Shaping a nanobody against an ArsR family regulator

The target is an ArsR family DNA-binding transcriptional regulator from Asanoa, possibly just one domain of it.

Target sequence: MTTMPQPSREQLDISRVLEALSNPIRQRVVAQLAATTDFRFTCGELLPDLPKSTATHHWRMLRDSGVVGVQRNGREFRAALRRDDLDARFPGLLDAVLTAVVPAHTELS

The site combines helical stretches around A31–A35, R83–D87 and D95–T99 with loops at T36–F41 and V101–P103. The binder is a 115-residue nanobody, numbered sequentially along its chain.

Starting sequence: QVQLVESGGALVQPGGSLRLSCAASGFTISMATLRWYRQAPGKEREWVAGMVSSTGFTSYEDSVKGRFTISRDDARNTVYLQMNSLKPEDTAVYYCNVELGGNYWGQGTQVTVSS

Predicted complex (target, then binder):
Amino acid sequence: MTTMPQPSREQLDISRVLEALSNPIRQRVVAQLAATTDFRFTCGELLPDLPKSTATHHWRMLRDSGVVGVQRNGREFRAALRRDDLDARFPGLLDAVLTAVVPAHTELS
Amino acid sequence: QVQLVESGGALVQPGGSLRLSCAASGFTISMATLRWYRQAPGKEREWVAGMVSSTGFTSYEDSVKGRFTISRDDARNTVYLQMNSLKPEDTAVYYCNVELGGNYWGQGTQVTVSS
Repeated sequence: MTTMPQPSREQLDISRVLEALSNPIRQRVVAQLAATTDFRFTCGELLPDLPKSTATHHWRMLRDSGVVGVQRNGREFRAALRRDDLDARFPGLLDAVLTAVVPAHTELS
Repeated sequence: QVQLVESGGALVQPGGSLRLSCAASGFTISMATLRWYRQAPGKEREWVAGMVSSTGFTSYEDSVKGRFTISRDDARNTVYLQMNSLKPEDTAVYYCNVELGGNYWGQGTQVTVSS
């Protein structure tokens, strides 16, 4: 199992994190991942109805910002929320997002 | 001082049902991320179910989908796991996990499914 390139905890940037969390699709992904702490979900399971290029864009935004980590196992890619890193660098940020801005969106565009 | 106290674990026959409870004190669960884990003898602890309270968003391990339901009662500040159609492989110690600003664990409750 191989972790895809991601910023270190110290490299996390608030502007990049907020940009990653600004989109309803990415907010829904984050809410799903918050329900677990493991690399339980494949990337395909989390965004099953999007064109491949659109899904790739969203995963790049989430991974490059450091909001999620992605592990490759063979042909599968699995995601996990980097909650410990986000909480260490930006205490309260993820919790506020999960309680305030994510709940209304169940629709994919 | 945050406390999580699990209860409801028992010995049941295959096909039976149980409801586990996790009573929380020292913080409010209505804004937290709620999870259940289990650990069978000689195995690693595994995630079973989770809920993001603010959205109602739930997710389940494949082996329990359709059989287990995570829920909460905000008035009682309590998390539940309804377990139906129990199988011998569900035998484990079940742990409550709650996260908001910190990550908290209960002591566990034993579920045994046996004839």

Every structure and binding change here is computed, and none is confirmed by measurement. Each round makes one replacement in the baseline, the best design so far.

Problem: Round 1 makes T55→S in CDR2 of the starting design, which has no reliable pose to read contacts from. Is predicted binding tighter or looser?

Solution: Tighter, and this becomes the baseline. S55 rests against target P103. Serine lacks threonine's methyl group, which may ease the fit beside this loop.

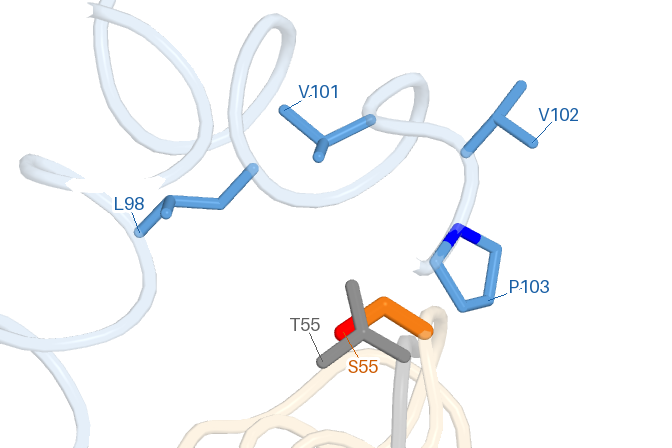
T55→S near target L98 and V101–P103, with the old side chain gray, the new one orange and target residues blue. Here and below, any dashes link polar atoms that lie close in one sampled model; a bond that most other predictions lack is treated as absent in the text.

Problem: Round 2 tries S55→D at that contact with target P103. Does modelled complementarity improve?

Solution: No, it worsens sharply, and no dependable pose remains, so S55 stays. A carboxylate probably sits poorly among nonpolar valines and proline.

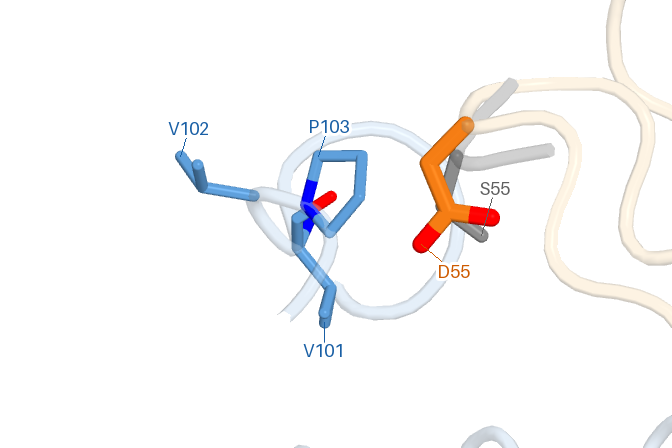
S55→D laid onto the earlier pose, near target V101, V102 and P103.

Problem: Round 3 makes G101→W in CDR3, where glycine's backbone hydrogen-bonds to target D95. Is the nanobody expected to bind more or less avidly?

Solution: Apparently neither, and glycine stays. Tryptophan keeps the bond and lies against target G92, D95 and A96. The backbone may matter more here than the side chain.

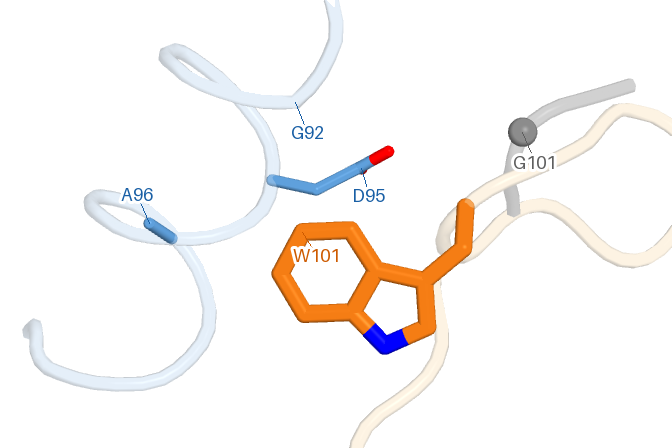
G101→W beside target G92, D95 and A96.

Problem: Round 4 tries V52→I in CDR2, where valine touches target A35. Is that a predicted gain, loss or neutral change?

Solution: Neutral, so valine remains. Isoleucine meets target A31 and L98 instead, apparently trading one hydrophobic contact for a comparable arrangement.

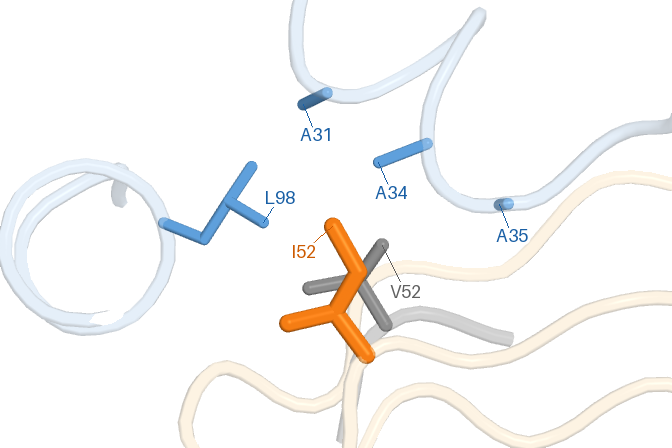
V52→I among target A31, A34, A35 and L98.

Problem: Round 5 makes G50→R in CDR2, where glycine just grazes target A35. Does the modelled grip tighten or loosen?

Solution: It loosens greatly, the pose becomes uncertain, and glycine stays. There is probably too little room for a side chain.

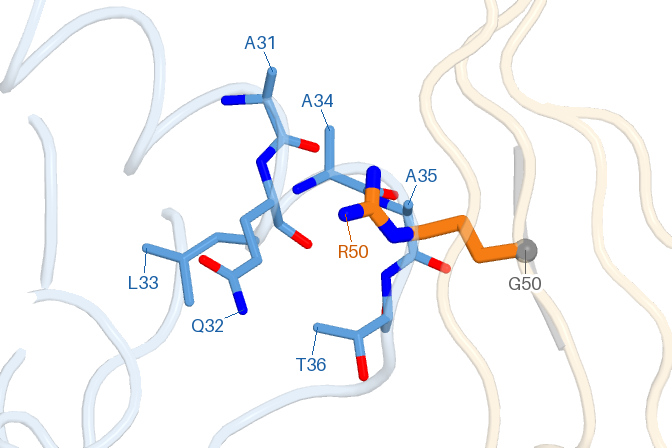
G50→R laid onto the earlier pose, beside target A31–T36.

Problem: Round 6 tries E99→P in CDR3. Glutamate lies against target R83 and forms a salt bridge with it, but sits near the like-charged D87. Does the predicted fit improve?

Solution: No, it worsens, and proline is dropped. It makes no lasting target contact, probably for lack of reach. Elsewhere, binder S59 meets target F41 and binder R35 escapes the like charge of target R83, but binder W47 leaves target A35 and binder E61 loses its salt bridge to target R40.

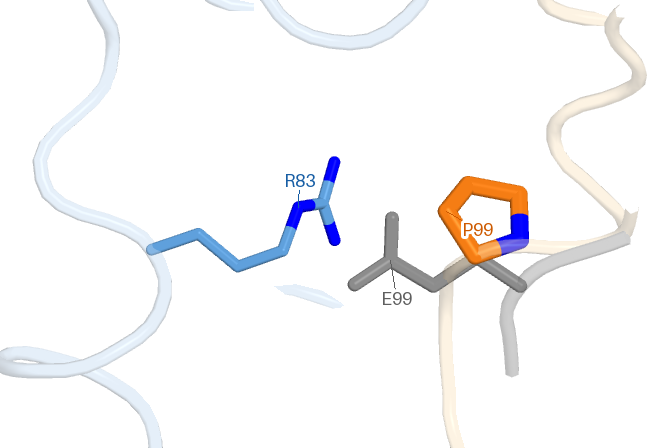
E99→P near target R83.

Problem: Round 7 makes R35→I in CDR1. Arginine hydrogen-bonds to the backbone of target A34, close to the target's positive R83. Is computed binding more or less avid?

Solution: Much less, with no settled pose, so arginine stays. Isoleucine removes the charge conflict, but the long hydrogen-bond donor seems to matter more.

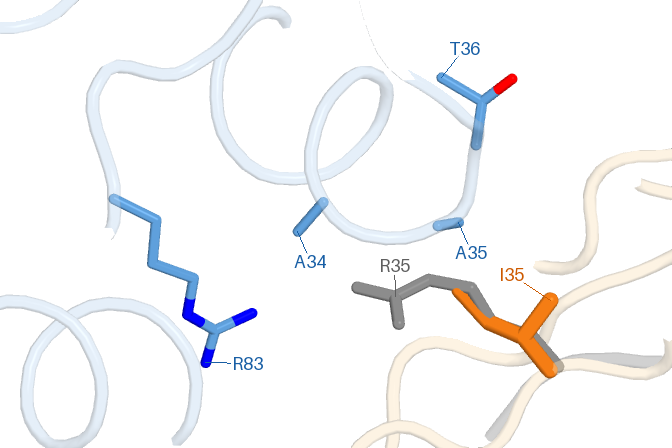
R35→I laid onto the earlier pose, near target A34–T36 and R83.

Problem: Round 8 tries E99→D, shortening the acid that pairs with target R83. Is the prediction gain, loss or neutral?

Solution: A large loss, without a trustworthy pose, and glutamate remains. The charge is identical, which suggests that length matters.

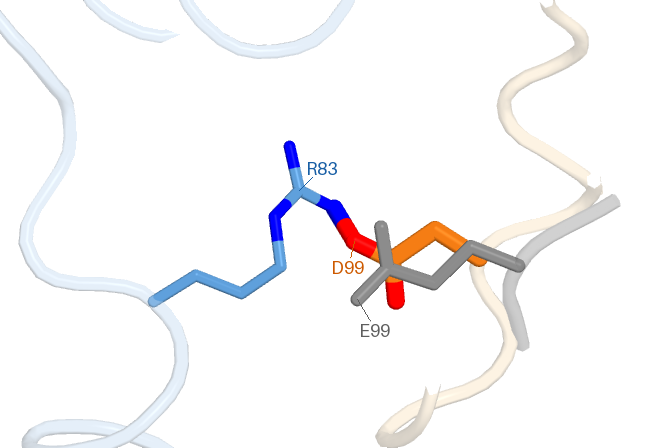
E99→D near target R83.

Problem: Round 9 makes R35→E, reversing the charge of the residue that bonds to target A34's backbone near R83. Should we expect tighter or looser binding?

Solution: Far looser in the model, which finds no clear pose, so R35 stays. Glutamate might attract target R83, but cannot donate a hydrogen bond to a backbone carbonyl.

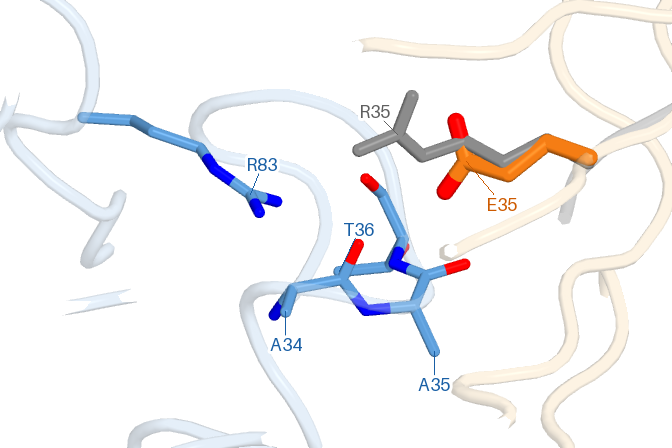
R35→E laid onto the earlier pose, near target A34–T36 and R83.

Problem: Round 10 tries F57→Y in CDR2, adding a hydroxyl to the ring that leans on target A31. Does computed complementarity improve?

Solution: No, it worsens, and phenylalanine is kept. Tyrosine touches target A31, Q32 and A104, while contact with target T37 passes from binder W47 to binder R35. These changes do not clearly explain the decline.

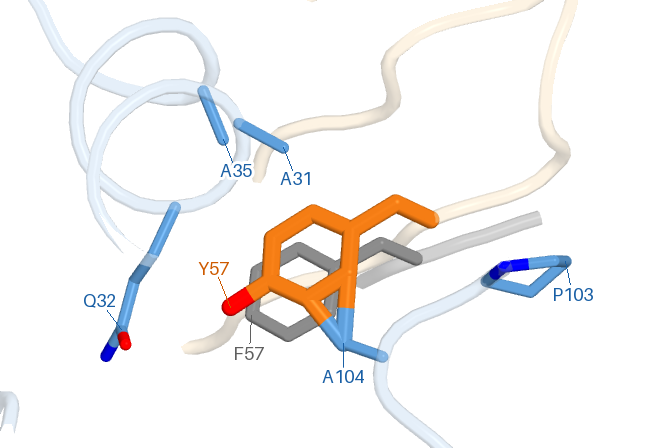
F57→Y among target A31, Q32, A35, P103 and A104.

Problem: Round 11 makes E99→R, replacing the glutamate that pairs with target R83 near D87. Is modelled binding more or less avid?

Solution: More avid, giving a new baseline. R99 still lies against target R83, despite their like charges, and forms salt bridges with target D84 and D87, which probably outweigh the repulsion. Binder T33 gains contact with target A34, while binder R35 gives up its bond to A34 and moves away from R83.

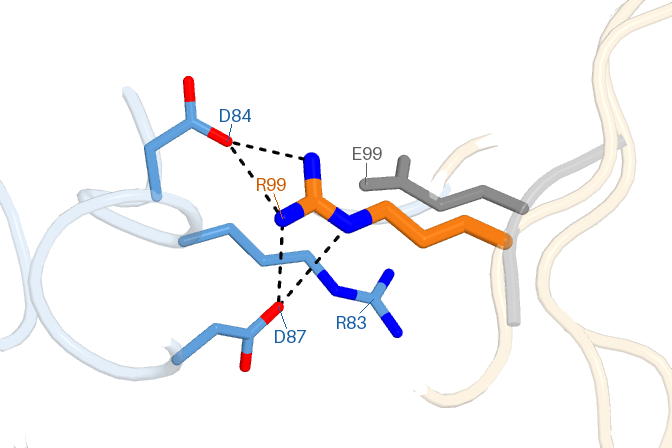
E99→R beside target R83, D84 and D87.

Problem: Round 12 tries R99→G, removing the side chain that spans target R83, D84 and D87. Is the computed result gain, loss or neutral?

Solution: A large loss, with no convincing pose, so R99 stays. Like proline and aspartate, glycine presumably lacks the reach this patch needs.

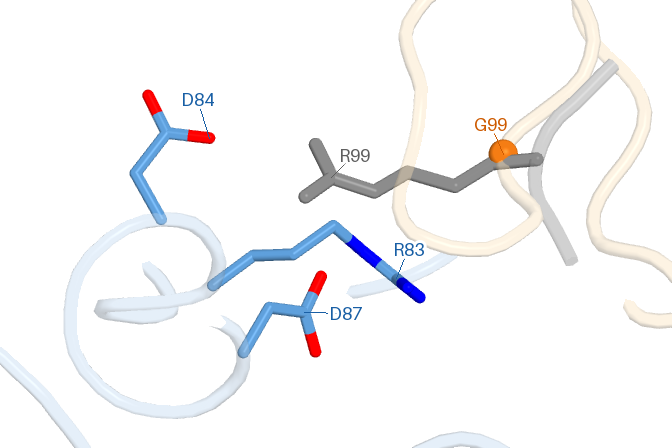
R99→G near target R83, D84 and D87.

Problem: Round 13 makes G50→P at the glancing contact with target A35. Is the variant predicted to be tighter or looser?

Solution: Much looser, with the pose in doubt, and glycine remains. Proline may crowd this spot, and could also distort the nanobody's strand.

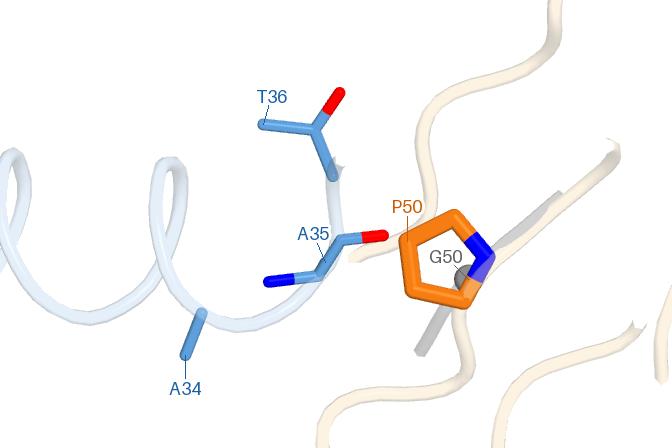
G50→P laid onto the earlier pose, beside target A34–T36.

Problem: Round 14 revisits R35→E, now that this arginine touches target A35 and hydrogen-bonds to T36's backbone. Does the modelled fit improve?

Solution: No, it deteriorates badly and no firm pose emerges, so arginine stays. Its backbone partner has changed, but a donor still seems necessary.

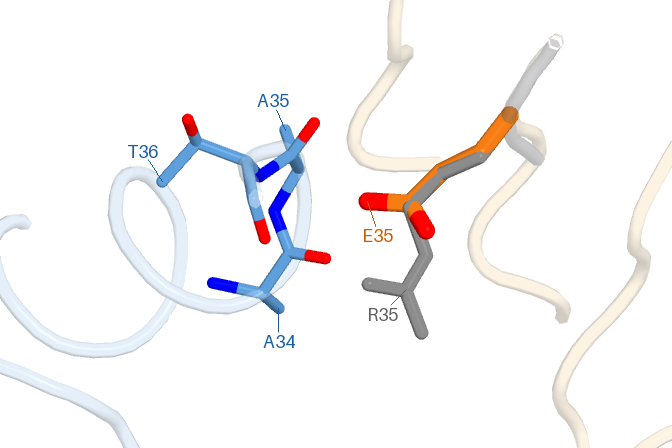
R35→E laid onto the earlier pose, beside target A34–T36.

Problem: Round 15 tries L100→R in CDR3, where leucine rests on target D95. Is expected binding more or less avid?

Solution: More avid, and R100 joins the baseline. It keeps that contact and hydrogen-bonds to target D95's backbone and to target T99. Arginine's polar tip likely suits this surface better than leucine does.

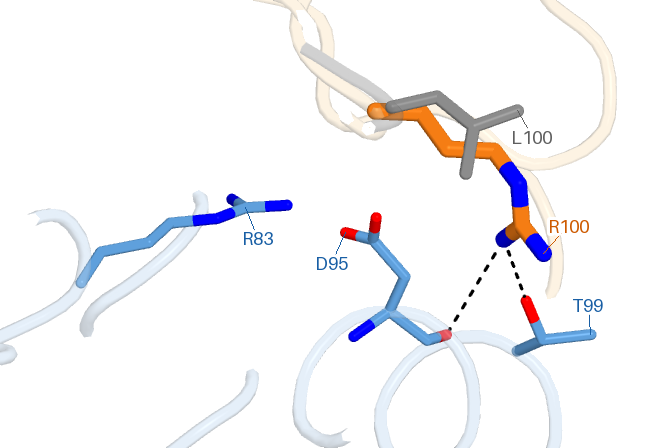
L100→R near target R83, D95 and T99.

Problem: Round 16 repeats G50→R on this baseline, where glycine still brushes target A35. Is it a modelled gain, loss or neutral change?

Solution: A large loss, again without a reliable pose, and G50 stays. The CDR3 replacements apparently open no extra room here.

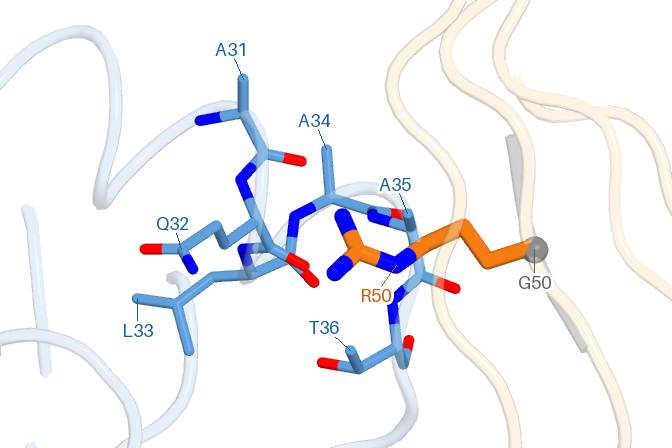
G50→R laid onto the earlier pose, alongside target A31–T36.

Problem: Round 17 returns to S55→D, with serine now only skimming target V101, V102 and P103. Is computed binding tighter or looser?

Solution: Far looser, so serine remains. The nanobody shifts, leaving D55 in faint contact with target R28 and Q32. Binder T33 and S54 lose hydrogen bonds to target R83 and L98's backbone, respectively. Binder W47 leaves target A35, and binder R35 nears the like-charged R83. Even a light contact with this nonpolar loop seems intolerant of an acid.

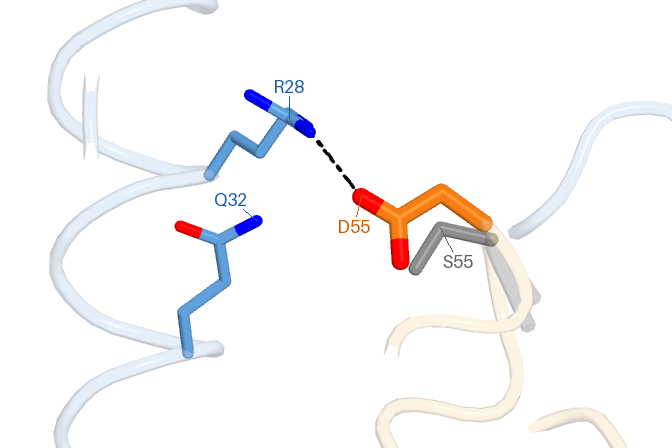
S55→D near target R28 and Q32, with the old binder laid onto the new pose.

The best design comes from round 15 and carries T55→S, E99→R and L100→R. It has a confidently modelled interface and is predicted to bind far better than the start.

Final sequence: QVQLVESGGALVQPGGSLRLSCAASGFTISMATLRWYRQAPGKEREWVAGMVSSSGFTSYEDSVKGRFTISRDDARNTVYLQMNSLKPEDTAVYYCNVRRGGNYWGQGTQVTVSS

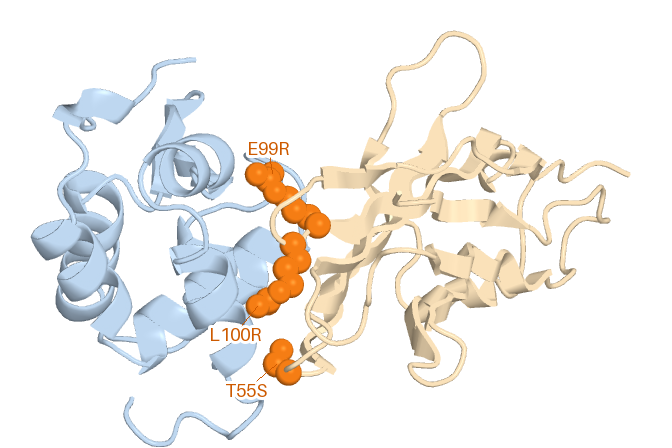
The final complex, with the target pale blue, the binder pale orange and the replaced side chains as orange spheres.

So what does this target want? In CDR3, the predictions favor long, positive side chains: R99 to reach target D84 and D87, and R100 to hydrogen-bond with target D95 and T99. Binder position 101 contributes through its backbone. Against the target's A31–T36 stretch, they favor the hydrogen-bond donor R35, a side-chain-free G50, valine or isoleucine at 52 and phenylalanine at 57. Small, neutral serine suits binder position 55.

Untested positions also carry the modelled interface. Framework Y37 and W47 hydrogen-bond to and cover the target's A35–F41 region, while E61 and D62 form salt bridges with target R40. Binder M31 and S54 meet target T99, and binder T33 bonds to target R83.

The predictions argue against arginine or proline at binder position 50, isoleucine or glutamate at 35, aspartate at 55, tyrosine at 57 and short side chains at 99.